# Substitutions in an antibody Fv designed against a putative phage protein

The target is a putative phage protein, possibly involved in DNA packaging: MITLEEVKTYMRIDSEDDDRKLSSLLFSAVSYMKNAVGSGLDSNDELYKLACCMLVCHWYENAGVTGKEDVLPLGINSIVTQLQGKYGGGTSEPREIK

The starting Fv, numbered sequentially along each chain, is: VH: DVQLQESGPGLVKPSQSLSLTCTVTGYSITSENYLNWIRQFPGNKLEWMGYIFYTGYTDYNPSLKSRISITRDTSKNQFFLQLNSVTTEDTATYYCAINDADIFYWGQGTLVTVSA VL: DIVLTQSPTIMSVSPGEKVTLTCSASSSVPLGQFYWYQQKPGSSPKVWIYSTSNLASGVPARFSGSGSGTSYSLTISSMEAEDAASYFCLQTNYESWTFGGGTKLELK

Backbone model:
């Protein structure tokens, strides 16, 4: 599973000043990737972890921007496509029922 | 099968603390998730109370922030709500819920009445 | 925080009629952060539509969801008796989660 310390290492952030904000962004990145790839996604997959770091970094740098549309980092769509091919693209029917 | 079951006192006196347990079976609460408490007032309004994230980070509804605590015991696969200094306005049905991305698991709910 | 407003509070509909429930947000909802819940008396809320337009498993195909930004809707193409319930919209964002006040859908 991706940790806050792994994200901070990727972003070269040394302080704890933004830990609350970074934790919130990591939450959004995890949710985005699980929704895009599906329930079969291995949370230890290094490509998945990289995508989470890229999303957090993107939103961290753009969080104060007043733009209406979020343009995702270059490569996220390619990573999502690769992970969808690896884990079956969220075609598992039983996992979406409650 | 995933099941969530709320448990705790159904009656609490004003100024005391409300404590609830969510017991989870068929799902590990150490997954990448949010563990939530939601309540539903008489008249059916729903209020998100807060969550604990899989990393241990907590976030609370600002209206409850001064008197709420959400914790977990991963060894028992349980998570907990504590709401301090309750009043009759805290009378509600309390639900625990788990979000795993776009998948939601809800408990059956437990009515807690705050009455003198 | 984003405030969700659902209107009307109660809607009475005849069998076979098209139903449209609306939810208005006080500011734009983040992409993929919008849900609809169905609740029948005596039961917990159930996710009905996730990510704006995706039906939860087991939801009849007569349901659909649409919207973006500040305006969202749930549509039932032809009202059935089993569709009578309360419907709540939910948004999730980085800072807080909020529910709409709900619309009670009744069979006329």
């Amino acid at each position: 599973m991706i940790t806050l310390e792994e994200v901070k290492t990727y972003m070269r952030i040394d302080s704890e000043d933004d830990d609350r904000k970074l934790s919130s962004l990591l939450f959004s990145a995890v949710s985005y990737m699980k929704n895009a790839v599906g329930s079969g996604l291995d949370s230890n997959d290094e490509l998945y972890k990289l995508a989470c770091c890229m999303l957090v970094c993107h939103w961290y740098e753009n969080a104060g921007v007043t733009g209406k549309e979020d343009v995702l980092p270059l490569g996220i769509n390619s990573i999502v496509t690769q992970l969808q091919g690896k884990y079956g693209g969220g075609t598992s029917e039983p996992r979406e029922i409650k | 099968d995933v099941q969530l079951q709320e448990s705790g006192p159904g009656l609490v006196k004003p100024s005391q603390s409300l404590s609830l347990t969510c017991t989870v079976t068929g799902y590990s609460i150490t997954s990448e998730n949010y563990l939530n408490w939601i309540r539903q007032f008489p008249g059916n309004k729903l209020e998100w109370m807060g969550y604990i994230f899989y990393t241990g980070y907590t976030d609370y509804n600002p209206s409850l922030k001064s008197r709420i605590s959400i914790t977990r015991d991963t060894s028992k696969n349980q998570f907990f709500l504590q709401l301090n200094s309750v009043t009759t306005e805290d009378t509600a049905t309390y639900y625990c819920a788990i979000n795993d991305a776009d998948i939601f698991y809800w408990g059956q709910g437990t009515l807690v009445t705050v009455s003198a | 925080d984003i405030v969700l407003t659902q209107s009307p509070t109660i809607m009475s509909v005849s069998p076979g009629e098209k139903v449209t429930l609306t939810c208005s947000a006080s500011s734009s909802v983040p992409l993929g952060q919008f849900y609809w819940y169905q609740q029948k008396p005596g039961s917990s809320p159930k996710v009905w539509i996730y990510s704006t337009s995706n039906l939860a498993s087991g939801v009849p195909a007569r349901f659909s969801g649409s919207g973006s930004g500040t305006s969202y809707s749930l549509t039932i193409s032809s009202m059935e008796a089993e569709d009578a319930a309360s419907y709540f919209c939910l948004q999730t964002n980085y800072e807080s989660w909020t529910f709409g006040g709900g619309t009670k859908l009744e069979l006329k």

All structures and binding effects described here come from computation, and none has been measured.

## Heavy-chain E32→L

The binder with E32→L is predicted to underperform the starting design, our initial template. In CDR-H1, E32 lies against target M1, V30, K34 and Y48. It forms a salt bridge and a backbone hydrogen bond with K34, and another hydrogen bond with Y48. Leucine cannot replace the carboxylate's polar interactions, which may be why the variant has no reliable pose.

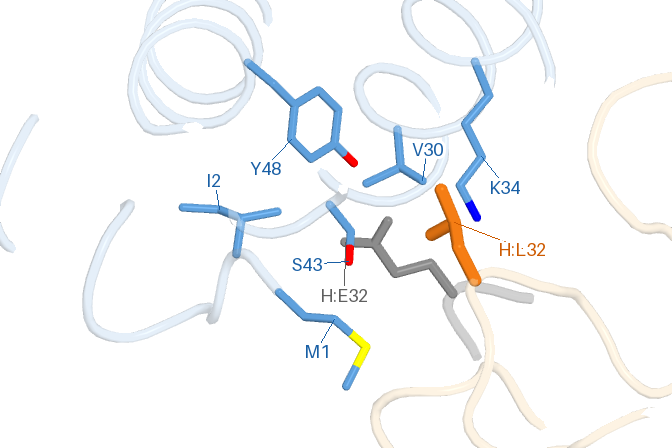
Heavy-chain E32→L overlaid on the template's pose near target M1, V30, K34 and Y48, with the old side chain gray, the new one orange and target residues blue. Throughout, dashed lines are the polar contacts of just the one model drawn; the description keeps to bonds found in a majority of the models.

## Heavy-chain E32→I

Of the template and the E32→I variant, the better predicted binder is the template. Isoleucine also lacks a charge to pair with target K34 and a side-chain acceptor for Y48. The pose is again uncertain, so changing the aliphatic shape does not appear to help.

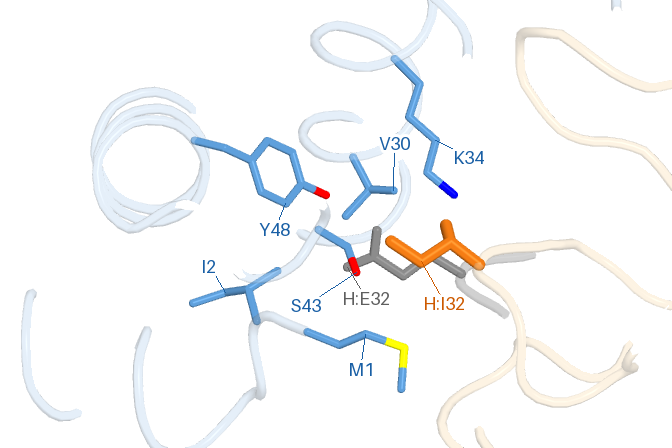
Heavy-chain E32→I overlaid on the template's pose near target M1, V30, K34 and Y48.

## Heavy-chain F53→L

The F53→L variant's predicted engagement with the target fades. F53, in CDR-H2, rests against F27 on a target helix. Leucine is still hydrophobic but lacks the broad aromatic face, which probably matters here, although the variant cannot be placed well enough to tell.

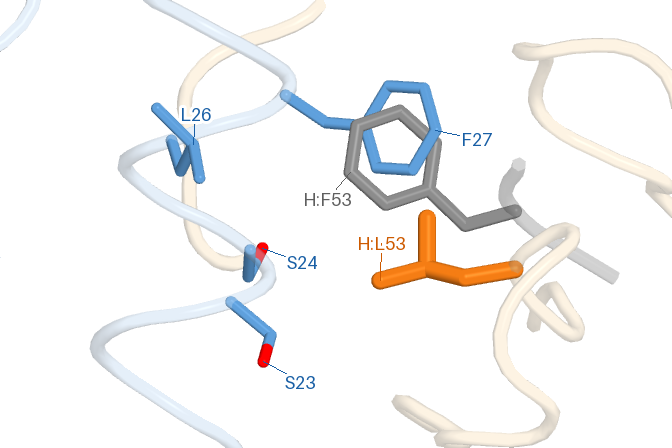
Heavy-chain F53→L beside target S23, L26 and F27.

## Heavy-chain E32→W

E32→W is predicted to disfavor complex formation, and no dependable pose emerges. Tryptophan offers plenty of surface but no carboxylate for target K34 and Y48. Its failure alongside leucine and isoleucine suggests that hydrophobic bulk cannot stand in for glutamate here.

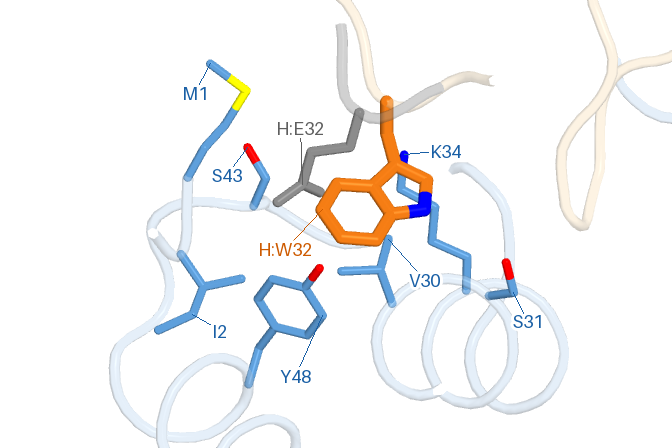
Heavy-chain E32→W overlaid on the template's pose near target M1, V30, K34 and Y48.

## Heavy-chain A101→G

The sequence containing A101→G is expected to bind the target more loosely. A101, in CDR-H3, sits against target K34. Glycine removes the methyl group and frees the backbone, and either change could explain why the model no longer settles on a trustworthy pose.

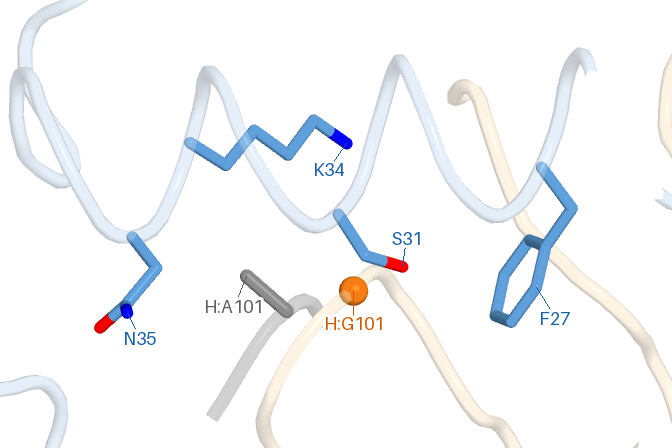
Heavy-chain A101→G near target S31, K34 and N35.

## Heavy-chain Y34→L

With Y34→L introduced, the predicted affinity rises. Both the old and new CDR-H1 side chains contact target F27, and heavy-chain Y57 gains a hydrogen bond to the backbone of target R20. The smaller leucine may fit more easily against F27, letting the neighboring loop settle. This design becomes the template.

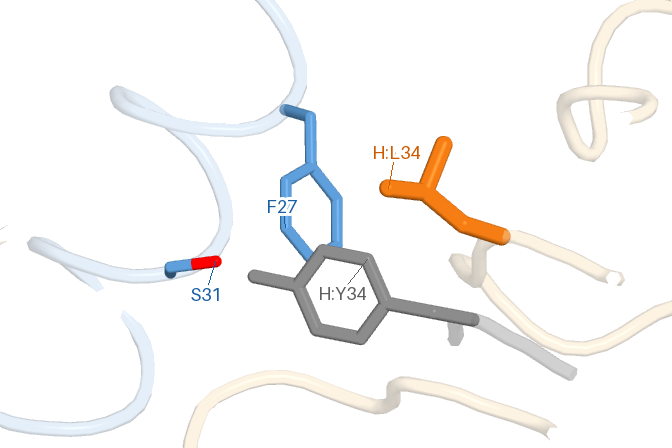
Heavy-chain Y34→L beside target F27 and S31.

## Heavy-chain Y57→F

The binder with Y57→F is predicted to outbind the template. The CDR-H2 ring stays against target D19, R20 and S23, while the hydrogen bond to the R20 backbone disappears with the hydroxyl. Perhaps that bond does not repay the cost of stripping water from the hydroxyl. The template now carries Y34→L/Y57→F.

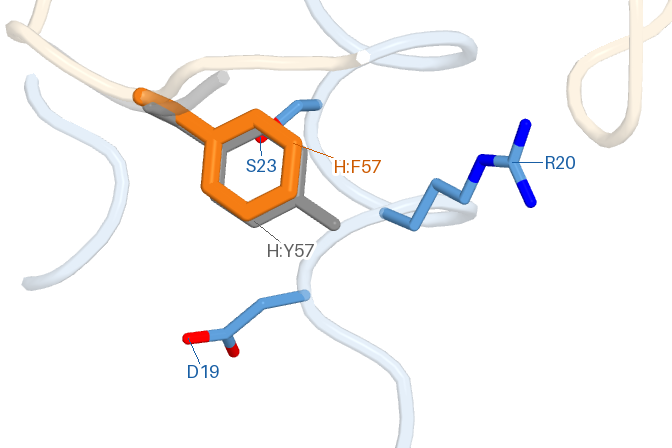
Heavy-chain Y57→F against target D19, R20 and S23.

## Heavy-chain N99→L

Between the template and the N99→L variant, the prediction favors neither. N99, in CDR-H3, only grazes target F27, whereas leucine makes full contact. The pose shifts: heavy-chain I103 reaches target R95 and I97, and heavy-chain D102 trades packing on target N35 for a hydrogen bond. The added contacts bring no clear net benefit, and N99 stays.

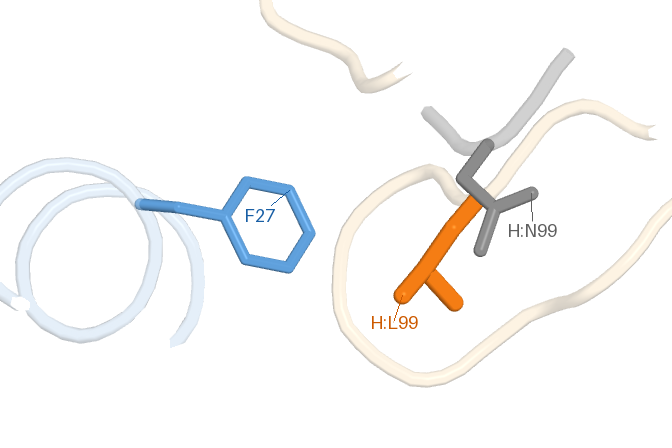
Heavy-chain N99→L beside target F27.

## Heavy-chain D102→R

The D102→R variant's modelled engagement with the target falls sharply. Arginine touches target N35, as the CDR-H3 aspartate does, but the pose moves. That retained contact does not explain the loss. A plausible cause is placing a long, positive side chain near target K34.

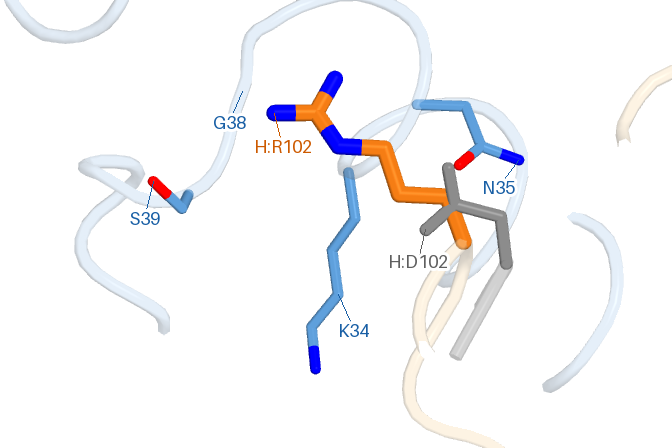
Heavy-chain D102→R near target K34, N35, G38 and S39.

## Light-chain S96→D

S96→D is predicted to disfavor complex formation. S96, in CDR-L3, brushes target R20, but aspartate forms no salt bridge there, or any lasting target contact. Light-chain Y94 loses its backbone hydrogen bond to R20, and heavy-chain D102 switches from packing to hydrogen bonding with target N35. The new charge may disturb the loop without finding a partner.

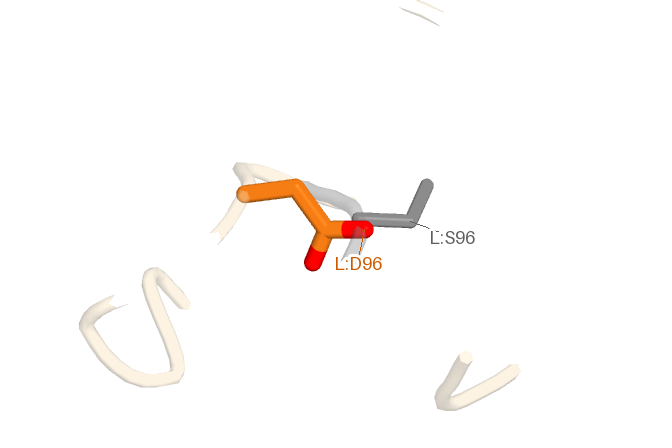
Light-chain S96→D, with the template overlaid on the new pose and no target residue close enough to draw.

## Light-chain L31→K

The sequence containing L31→K is expected to bind less tightly. Neither side chain at this CDR-L1 position touches the target consistently, though heavy-chain D102 loses its packing on target N35. The effect is presumably indirect, and the contacts leave its cause unclear.

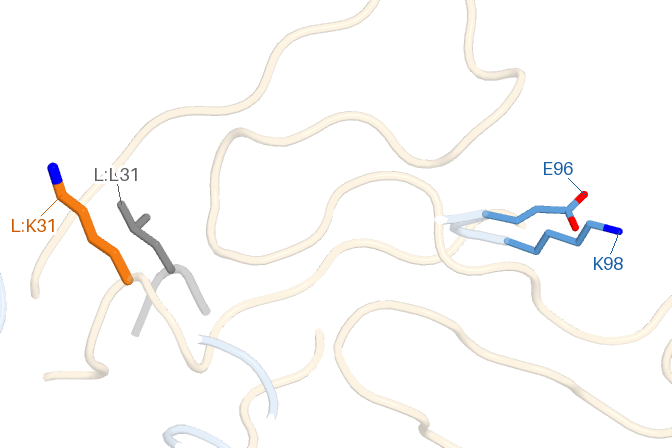
Light-chain L31→K with target E96 and K98.

## Light-chain S53→N

With S53→N introduced, the predicted affinity holds about steady. Neither serine nor asparagine at this CDR-L2 position makes a persistent target contact, which fits a neutral exchange of small polar residues. Heavy-chain Y54 loses its packing on target I2 at no evident cost. The template is unchanged.

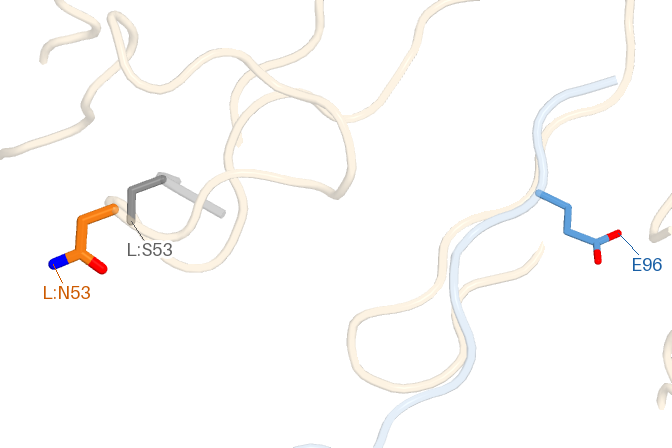
Light-chain S53→N with target E96.

## Heavy-chain D100→G

The binder with D100→G is predicted to underperform the template by a wide margin. D100, in CDR-H3, forms a salt bridge with target K34, while glycine merely skims F27. Heavy-chain E32, whose own bridge to K34 is absent in the current template, regains it and hydrogen bonds to target S43, but loses its backbone bond to K34. Light-chain Y94 reaches target S24, and heavy-chain D102 stops packing on N35. These rearrangements apparently cannot offset the missing charge and, perhaps, a looser loop.

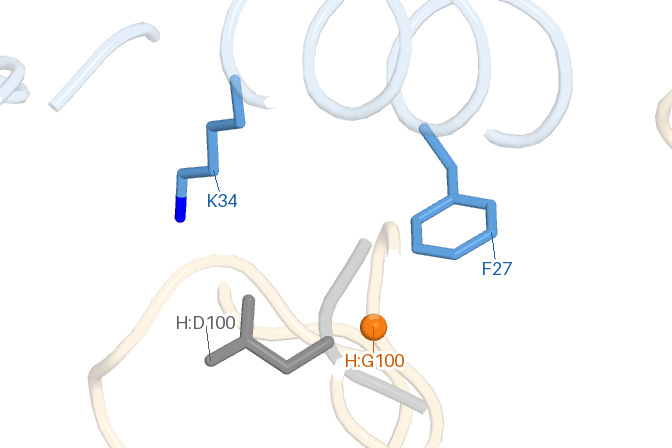
Heavy-chain D100→G near target F27 and K34.

## Heavy-chain T30→D

Of the template and the T30→D variant, the better predicted binder is the variant. Threonine and aspartate both make only glancing contact with target M1 from CDR-H1, and light-chain Y94 and E95 lose their backbone hydrogen bonds to target R20. The contacts do not explain the gain, though an electrostatic or loop-shaping effect is possible. T30→D joins the template.

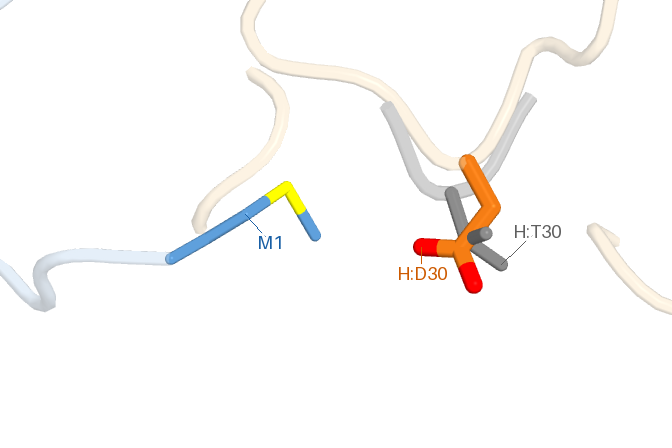
Heavy-chain T30→D beside target M1.

## Light-chain Y94→R

The Y94→R variant's predicted engagement with the target weakens. Y94, in CDR-L3, lies against target R20 and K21, whereas arginine leaves them and makes marginal contact with S24 and S28, plausibly through charge repulsion. In the heavy chain, D59 loses its packing on target R20, N99 contacts F27, D100 bridges to R95, and D102 swaps packing for a hydrogen bond with N35. The gains seem insufficient, and Y94 stays.

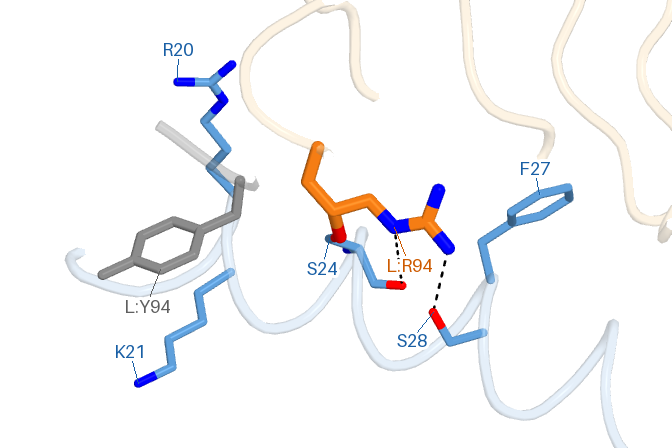
Light-chain Y94→R near target R20, K21, S24 and S28.

## What the target asks of a binder

The best design carries heavy-chain T30→D/Y34→L/Y57→F. It is predicted to bind far better than the starting Fv, with a confidently modelled interface.

Its sequence is: VH: DVQLQESGPGLVKPSQSLSLTCTVTGYSIDSENLLNWIRQFPGNKLEWMGYIFYTGFTDYNPSLKSRISITRDTSKNQFFLQLNSVTTEDTATYYCAINDADIFYWGQGTLVTVSA VL: DIVLTQSPTIMSVSPGEKVTLTCSASSSVPLGQFYWYQQKPGSSPKVWIYSTSNLASGVPARFSGSGSGTSYSLTISSMEAEDAASYFCLQTNYESWTFGGGTKLELK

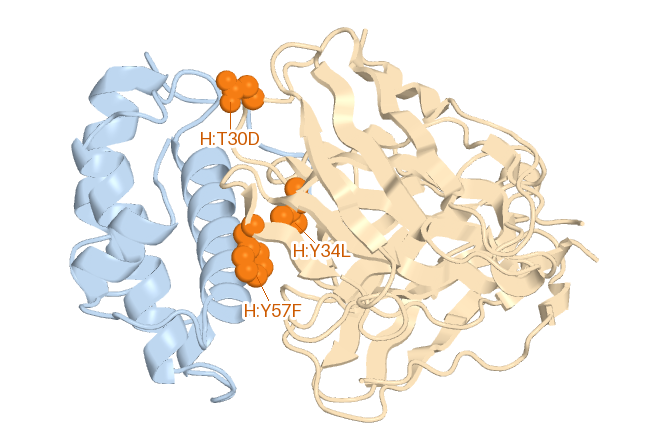
The final complex, with the target pale blue, the binder pale orange and the substituted heavy-chain side chains D30, L34 and F57 as orange spheres.

The predictions favor an interface carried mainly by the heavy chain, with acidic residues around target K34. Heavy-chain D100 supplies the salt bridge, A101 packs against S31 and K34, and D102 meets N35. Heavy-chain E32 keeps its packing and its hydrogen bonds to K34 and Y48, even without a salt bridge in the final model. Nearby, heavy-chain Y54 holds target M1 and I2, and aspartate is preferred to threonine at heavy-chain position 30.

Target F27 favors hydrophobic partners matched to each position: leucine over tyrosine at heavy-chain 34, but phenylalanine over leucine at 53. Around target R20, the models favor phenylalanine at heavy-chain 57 and tyrosine at light-chain 94, with heavy-chain D59 providing a salt bridge that no substitution tests directly.

The predictions argue against hydrophobic replacements for heavy-chain E32, glycine at heavy-chain 100 or 101, and arginine near the target's basic residues. Added charges at light-chain 31 and 96, which find no steady partner, are also disfavored. Extra contacts alone are a poor guide, since a design can gain them without improving and can improve while losing a hydrogen bond.